# Editing a helical minibinder against ribosomal protein bL9

A leucine at the very tip of the target chain marked one end of the binding site, offering a hydrophobic side chain on a loop beside a surface made mostly of strands. The target was large ribosomal subunit protein bL9 from Rubrobacter xylanophilus, and the binder was an 83-residue helical minibinder.

Target sequence: MQVILTQDVEKVGRRGDIVDVSRGYVRNYLVPRGLAEVATPAKLEEARRRMEEAAERERRLAERAEEIAETLNKSVITIEARTGEDERLFGSVTAANIAEAIEKARGIHLDRRKIRLEEPIRSLGTHQVPVQVHGEIEASVKVIVVPKL

Starting binder sequence: SLRELAKELIPVFDEAMEEALAEGDEDAIEFYRKELIFMIKGIKKGKRMAKRRFRKGIKRIKKKGAPKKFQRSVKRLYRKYLS

All structures and outcomes here were computed rather than measured, with each effect judged by comparing predicted interfaces.

At the start, binder helix 1 lay along the target from K74 to E80, while helix 2 covered target K142, V146, P147 and the stretch from L124 to T126. Both helices met the target's terminal leucine, L149. Each round edited the template, meaning the best design so far, and was compared with it.

Round 1. With A6V/P11A in helix 1, computed binding went up, and both edits entered the template. Valine rested against target L149 as alanine had, while position 11 made no lasting contact either way. Valine may have covered the leucine more fully, or removing proline may have steadied the helix, but the two effects were not separated.

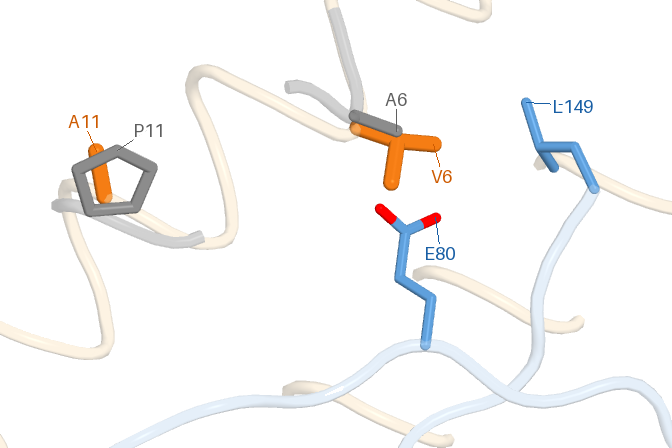
A6V/P11A near target E80 and L149, with old side chains in gray, new ones in orange and target residues in blue. Each close-up shows one of several predicted models, with close polar atoms joined by dashes; a bond that most other predictions lack is treated as absent in the text.

Round 2. D14A, in helix 1, ranked far worse and was dropped. The aspartate had hydrogen-bonded to target T78, and the variant could not be placed reliably on the target. Alanine's methyl group cannot make that bond, which suggested that a polar contact here helped to position the helix.

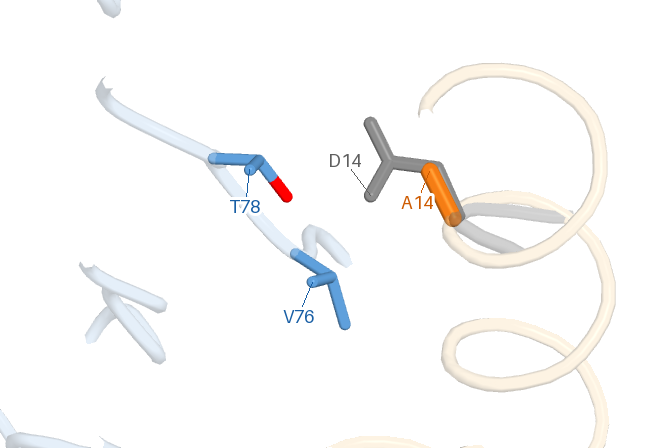
D14A beside target V76 and T78.

Round 3. L9V, also in helix 1, made predicted affinity fall sharply. The leucine had no regular contact with the target, so contacts did not explain why the binding mode became uncertain. Perhaps the shorter, beta-branched valine supported the binder's own fold less well. Leucine stayed.

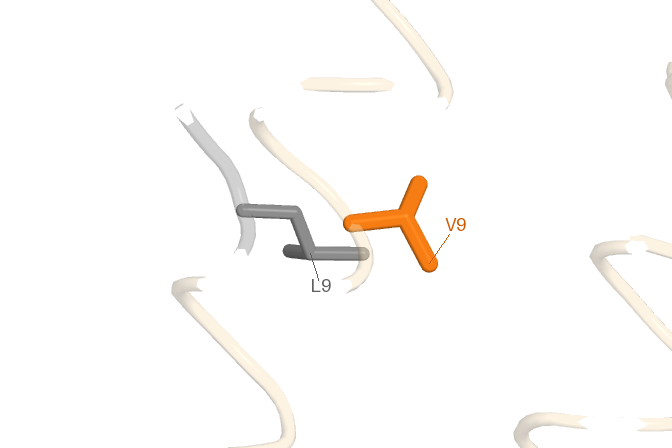
L9V on the binder, with no target residue near enough to draw.

Round 4. I10L was predicted to bind far worse and was discarded. The helix 1 isoleucine had lain against target T78 and E80, whereas leucine gave no dependable complex. The two side chains are equal in size but branch differently, so shape probably mattered against this strand.

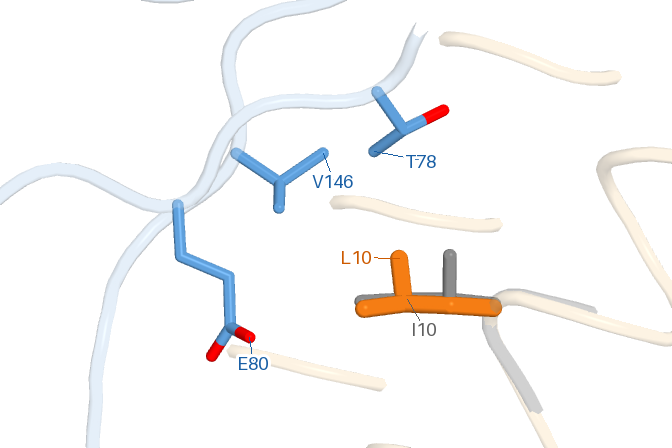
I10L with target T78, E80 and V146.

Round 5. V6A/I37F sent computed binding steeply down, and neither edit was kept. Binder V6 had touched target L149, and I37 in helix 2 had nestled among target L124, V146 and P147. The variant had no convincing placement. Since the starting design had accommodated alanine at position 6, crowding by the aromatic ring seemed the likelier cause, though it was not tested alone.

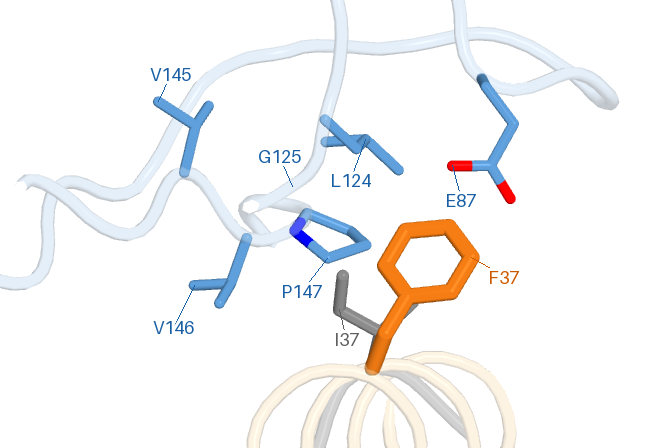
I37F among target E87, L124, V146 and P147.

Round 6. E26D, in helix 2, ranked worse, so glutamate remained. Its salt bridge to target K142 disappeared with aspartate, which found no other steady partner. The charge was the same, but a side chain one carbon shorter apparently could not span the gap.

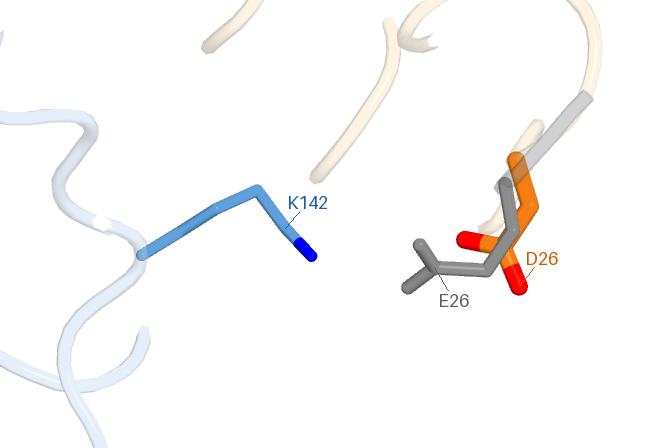
E26D and target K142.

Round 7. K44N was expected to reduce affinity greatly and was rejected. In the template, this helix 2 lysine hydrogen-bonded to the backbone of target T83 and leaned on target L149. With asparagine, the binder's position became uncertain. The shorter side chain may have lacked the reach to engage these loops.

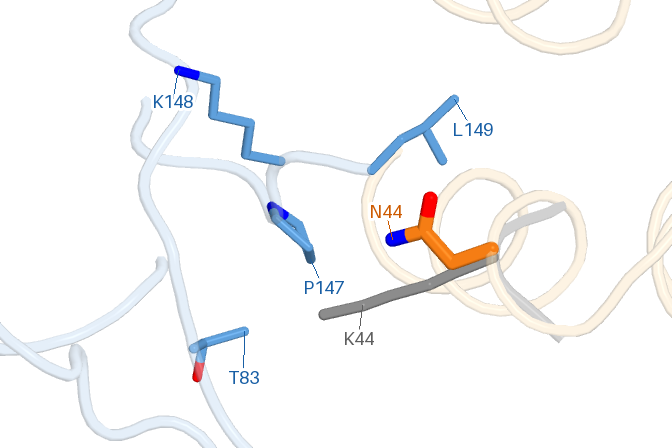
K44N near target T83, P147, K148 and L149.

Round 8. With D14Q, predicted affinity rose, and the edit joined the template. Glutamine preserved the hydrogen bond to target T78, added bonds to the backbone of target V76 and T78, and packed against that valine. Its extra length plausibly brought its polar end within reach of the strand's backbone.

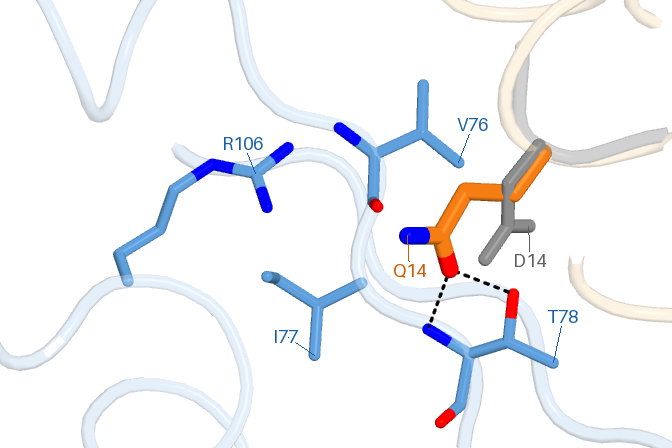
D14Q alongside target V76, I77, T78 and R106.

Round 9. R55K, in helix 3, left computed binding about level and was not adopted. Neither arginine nor lysine engaged the target consistently, and the swap preserved the positive charge.

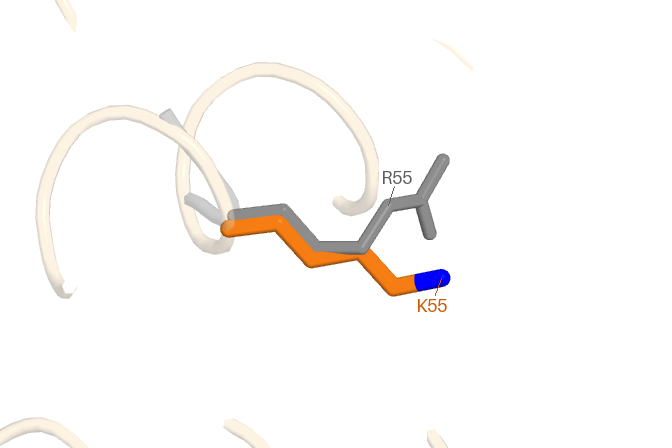
R55K on the binder, with no target residue in drawing range.

Round 10. R33A was predicted to bind better and became part of the template. The helix 2 arginine had lain over target G125 and T126, while alanine met target I144 instead. Elsewhere, binder E30 gained a hydrogen bond to target T126, and binder K44 gained one to the backbone of target K148. Removing a bulky side chain may have let the helix settle more snugly against the strands.

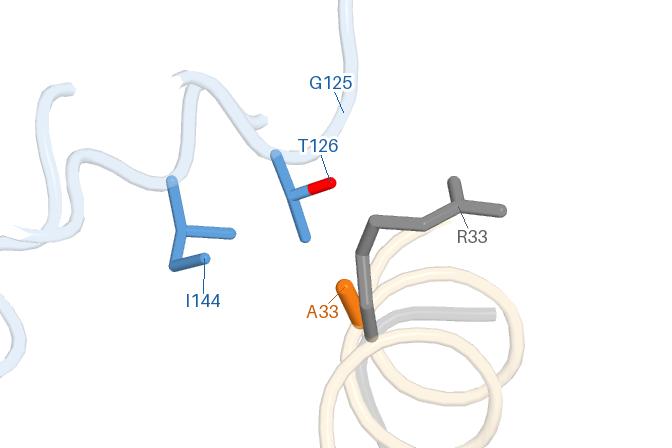
R33A with target G125, T126 and I144.

Round 11. E30A ranked about the same, and the template kept its glutamate. The hydrogen bond from helix 2 to target T126 gave way to a glancing touch. That bond therefore seemed to contribute little, and was unlikely to explain the previous round's gain by itself.

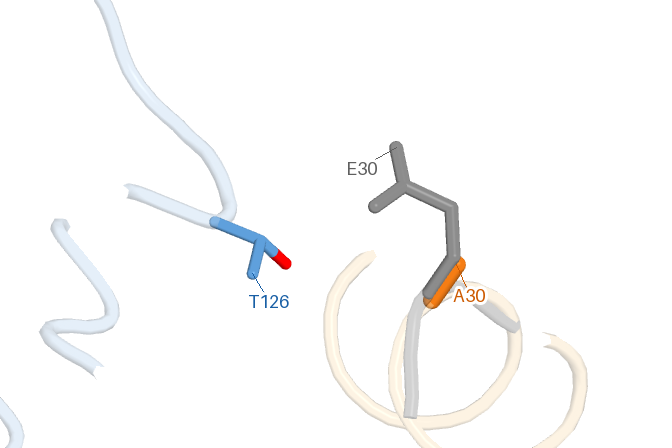
E30A next to target T126.

Round 12. After R3V/K41L, predicted affinity was essentially unchanged, and the pair was set aside. Binder position 3 only grazed target L149 with either residue. In helix 2, leucine replaced the lysine's salt bridge to target E87 with packing and still met target P147, while binder K44 lost its bond to the backbone of target K148. The salt bridge appeared dispensable, at least in this combination.

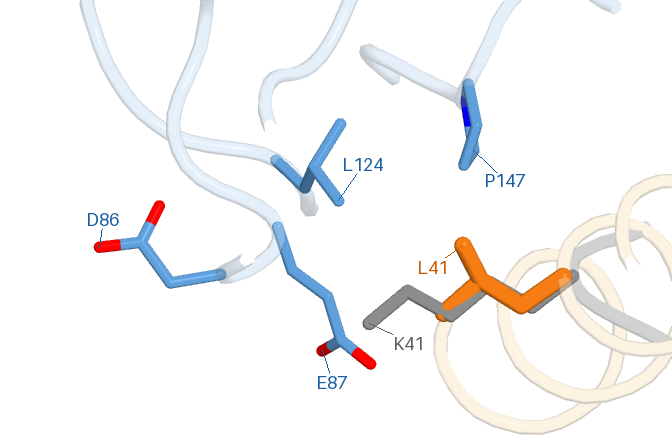
K41L near target D86, E87, L124 and P147.

Round 13. E18Q/L21M, in helix 1, was predicted to bind about as well as the template and did not replace it. Glutamine gave up the salt bridge to target R106, retained the contacts with target S75 and V76, and added a hydrogen bond to the backbone of target K74. Methionine touched target K74, as leucine had, and also reached target V76 and K142. Meanwhile, binder Q14 stopped packing against target V76, and binder K44 lost its backbone bond to target K148. Gains and losses may have cancelled.

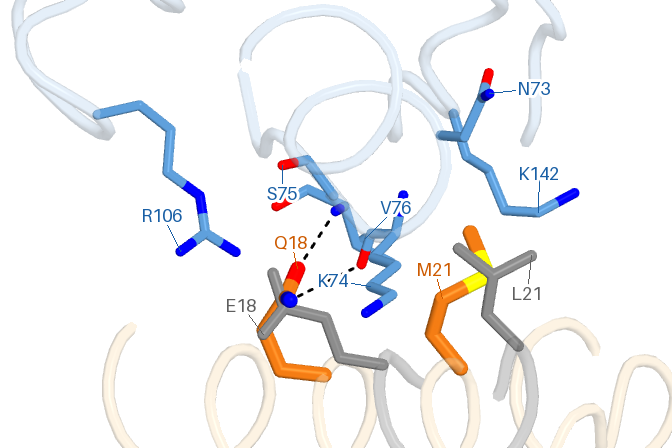
E18Q/L21M with target K74, S75, V76, R106 and K142.

Round 14. Q14E made no clear difference to computed binding, so glutamine stayed. Glutamate still hydrogen-bonded to target T78, and its backbone bond and packing involved that threonine instead of target V76. Taken with the alanine and aspartate results, this suggested that a long polar side chain mattered more here than charge.

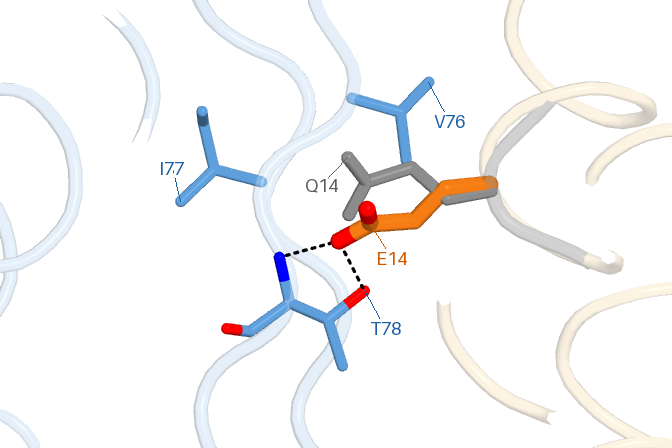
Q14E beside target V76, I77 and T78.

Round 15. L2Q/I29V ranked level with the template and was not carried forward. Binder position 2 brushed target L149 before and after, and the smaller valine in helix 2 still rested on target K142. Binder I43 lost its packing against target L149 without an evident net cost.

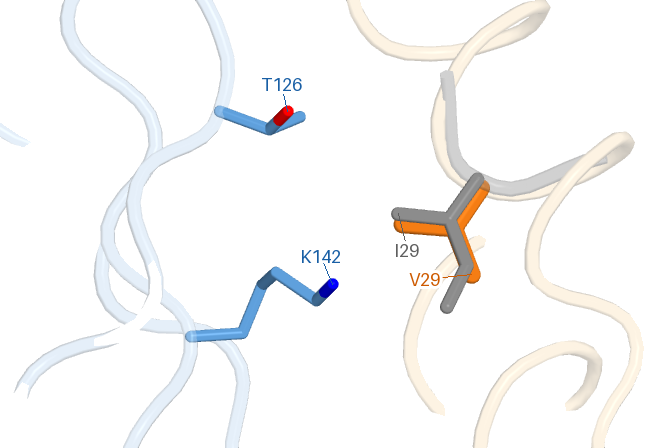
I29V near target T126 and K142.

Round 16. With I43F/K44Q, predicted affinity held steady, and the template stood. Phenylalanine only skimmed target L149, where isoleucine had packed. Glutamine lost the lysine's contact with that leucine but maintained the hydrogen bond to the backbone of target K148. The contrast with asparagine pointed to length over charge at position 44, although the template differed and a second edit was present.

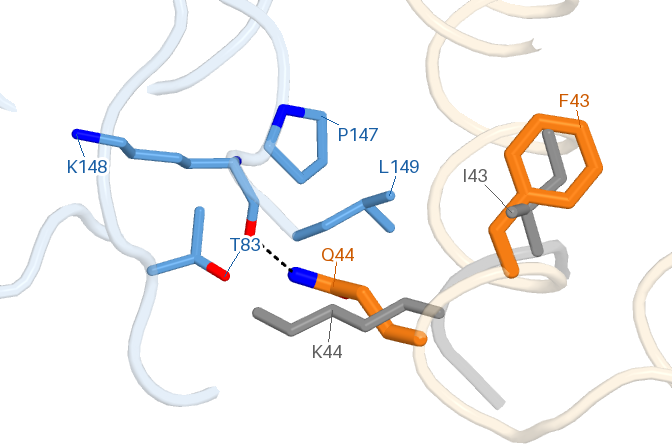
I43F/K44Q with target T83, P147, K148 and L149.

Round 17. L2Y/E30A was expected to leave affinity much as it was, and neither edit was retained. Tyrosine, like leucine, made only marginal contact with target L149. Alanine again removed the hydrogen bond to target T126, reinforcing the impression that this bond was optional.

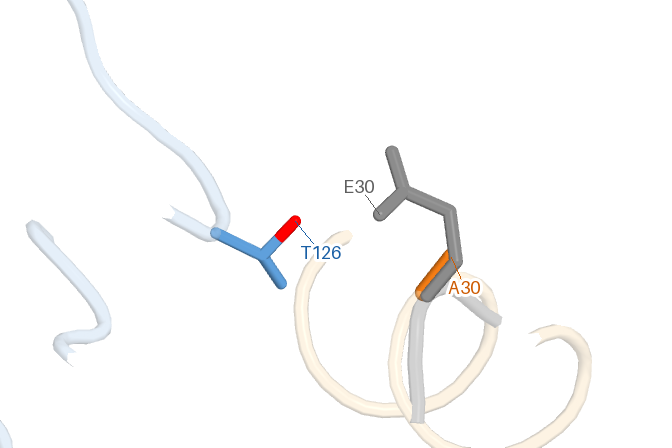
E30A and the nearby target T126.

Round 18. S73K, in helix 4, ranked about the same and was left out. Neither side chain had a lasting contact with the target, so the added charge presumably had no partner there.

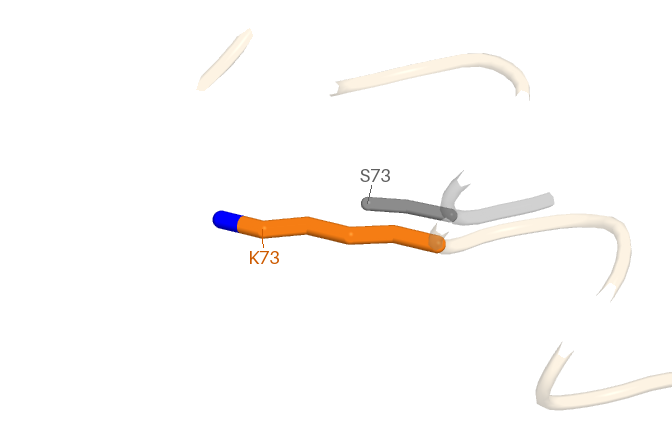
S73K on the binder, with no target residue close enough to show.

The best design was the template from round 10, carrying A6V/P11A/D14Q/R33A. It ranked far better than the starting binder, and its interface was predicted with confidence.

Final binder sequence: SLRELVKELIAVFQEAMEEALAEGDEDAIEFYAKELIFMIKGIKKGKRMAKRRFRKGIKRIKKKGAPKKFQRSVKRLYRKYLS

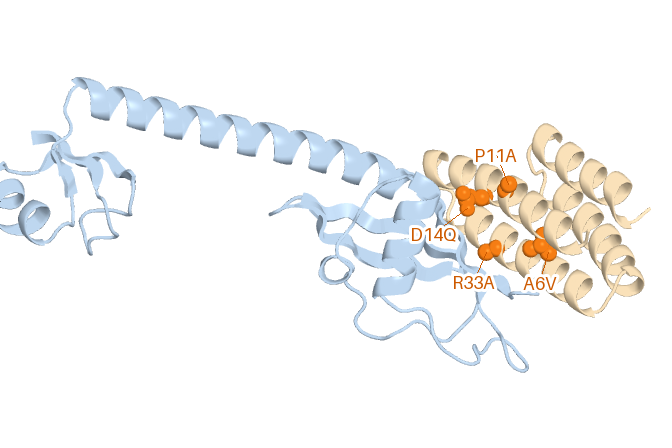
The whole final complex, with the target in pale blue, the binder in pale orange and side chains changed from the start as orange spheres.

The predictions favored a hydrophobic middle in the interface, with binder M17, L36, I37 and I40 covering target V76, I144, V146 and P147, although of these only I37 was edited. They preferred a small alanine to arginine at binder position 33, and isoleucine to leucine at position 10. Valine at binder position 6, against target L149, was favored together with alanine in place of proline at 11.

Among the polar contacts, the predictions appeared to reward reach: glutamine or glutamate at binder position 14 for the strand around target T78, glutamate at 26 for target K142, and lysine, or probably glutamine, at 44 for the target's terminal loop. Binder position 30 tolerated losing its hydrogen bond, and 18 and 41 tolerated losing their salt bridges within paired edits. The changes to avoid, by these predictions, were shorter side chains at binder positions 14, 26 and 44, probably an aromatic ring at 37, and valine at 9, even though that position had no steady contact with the target.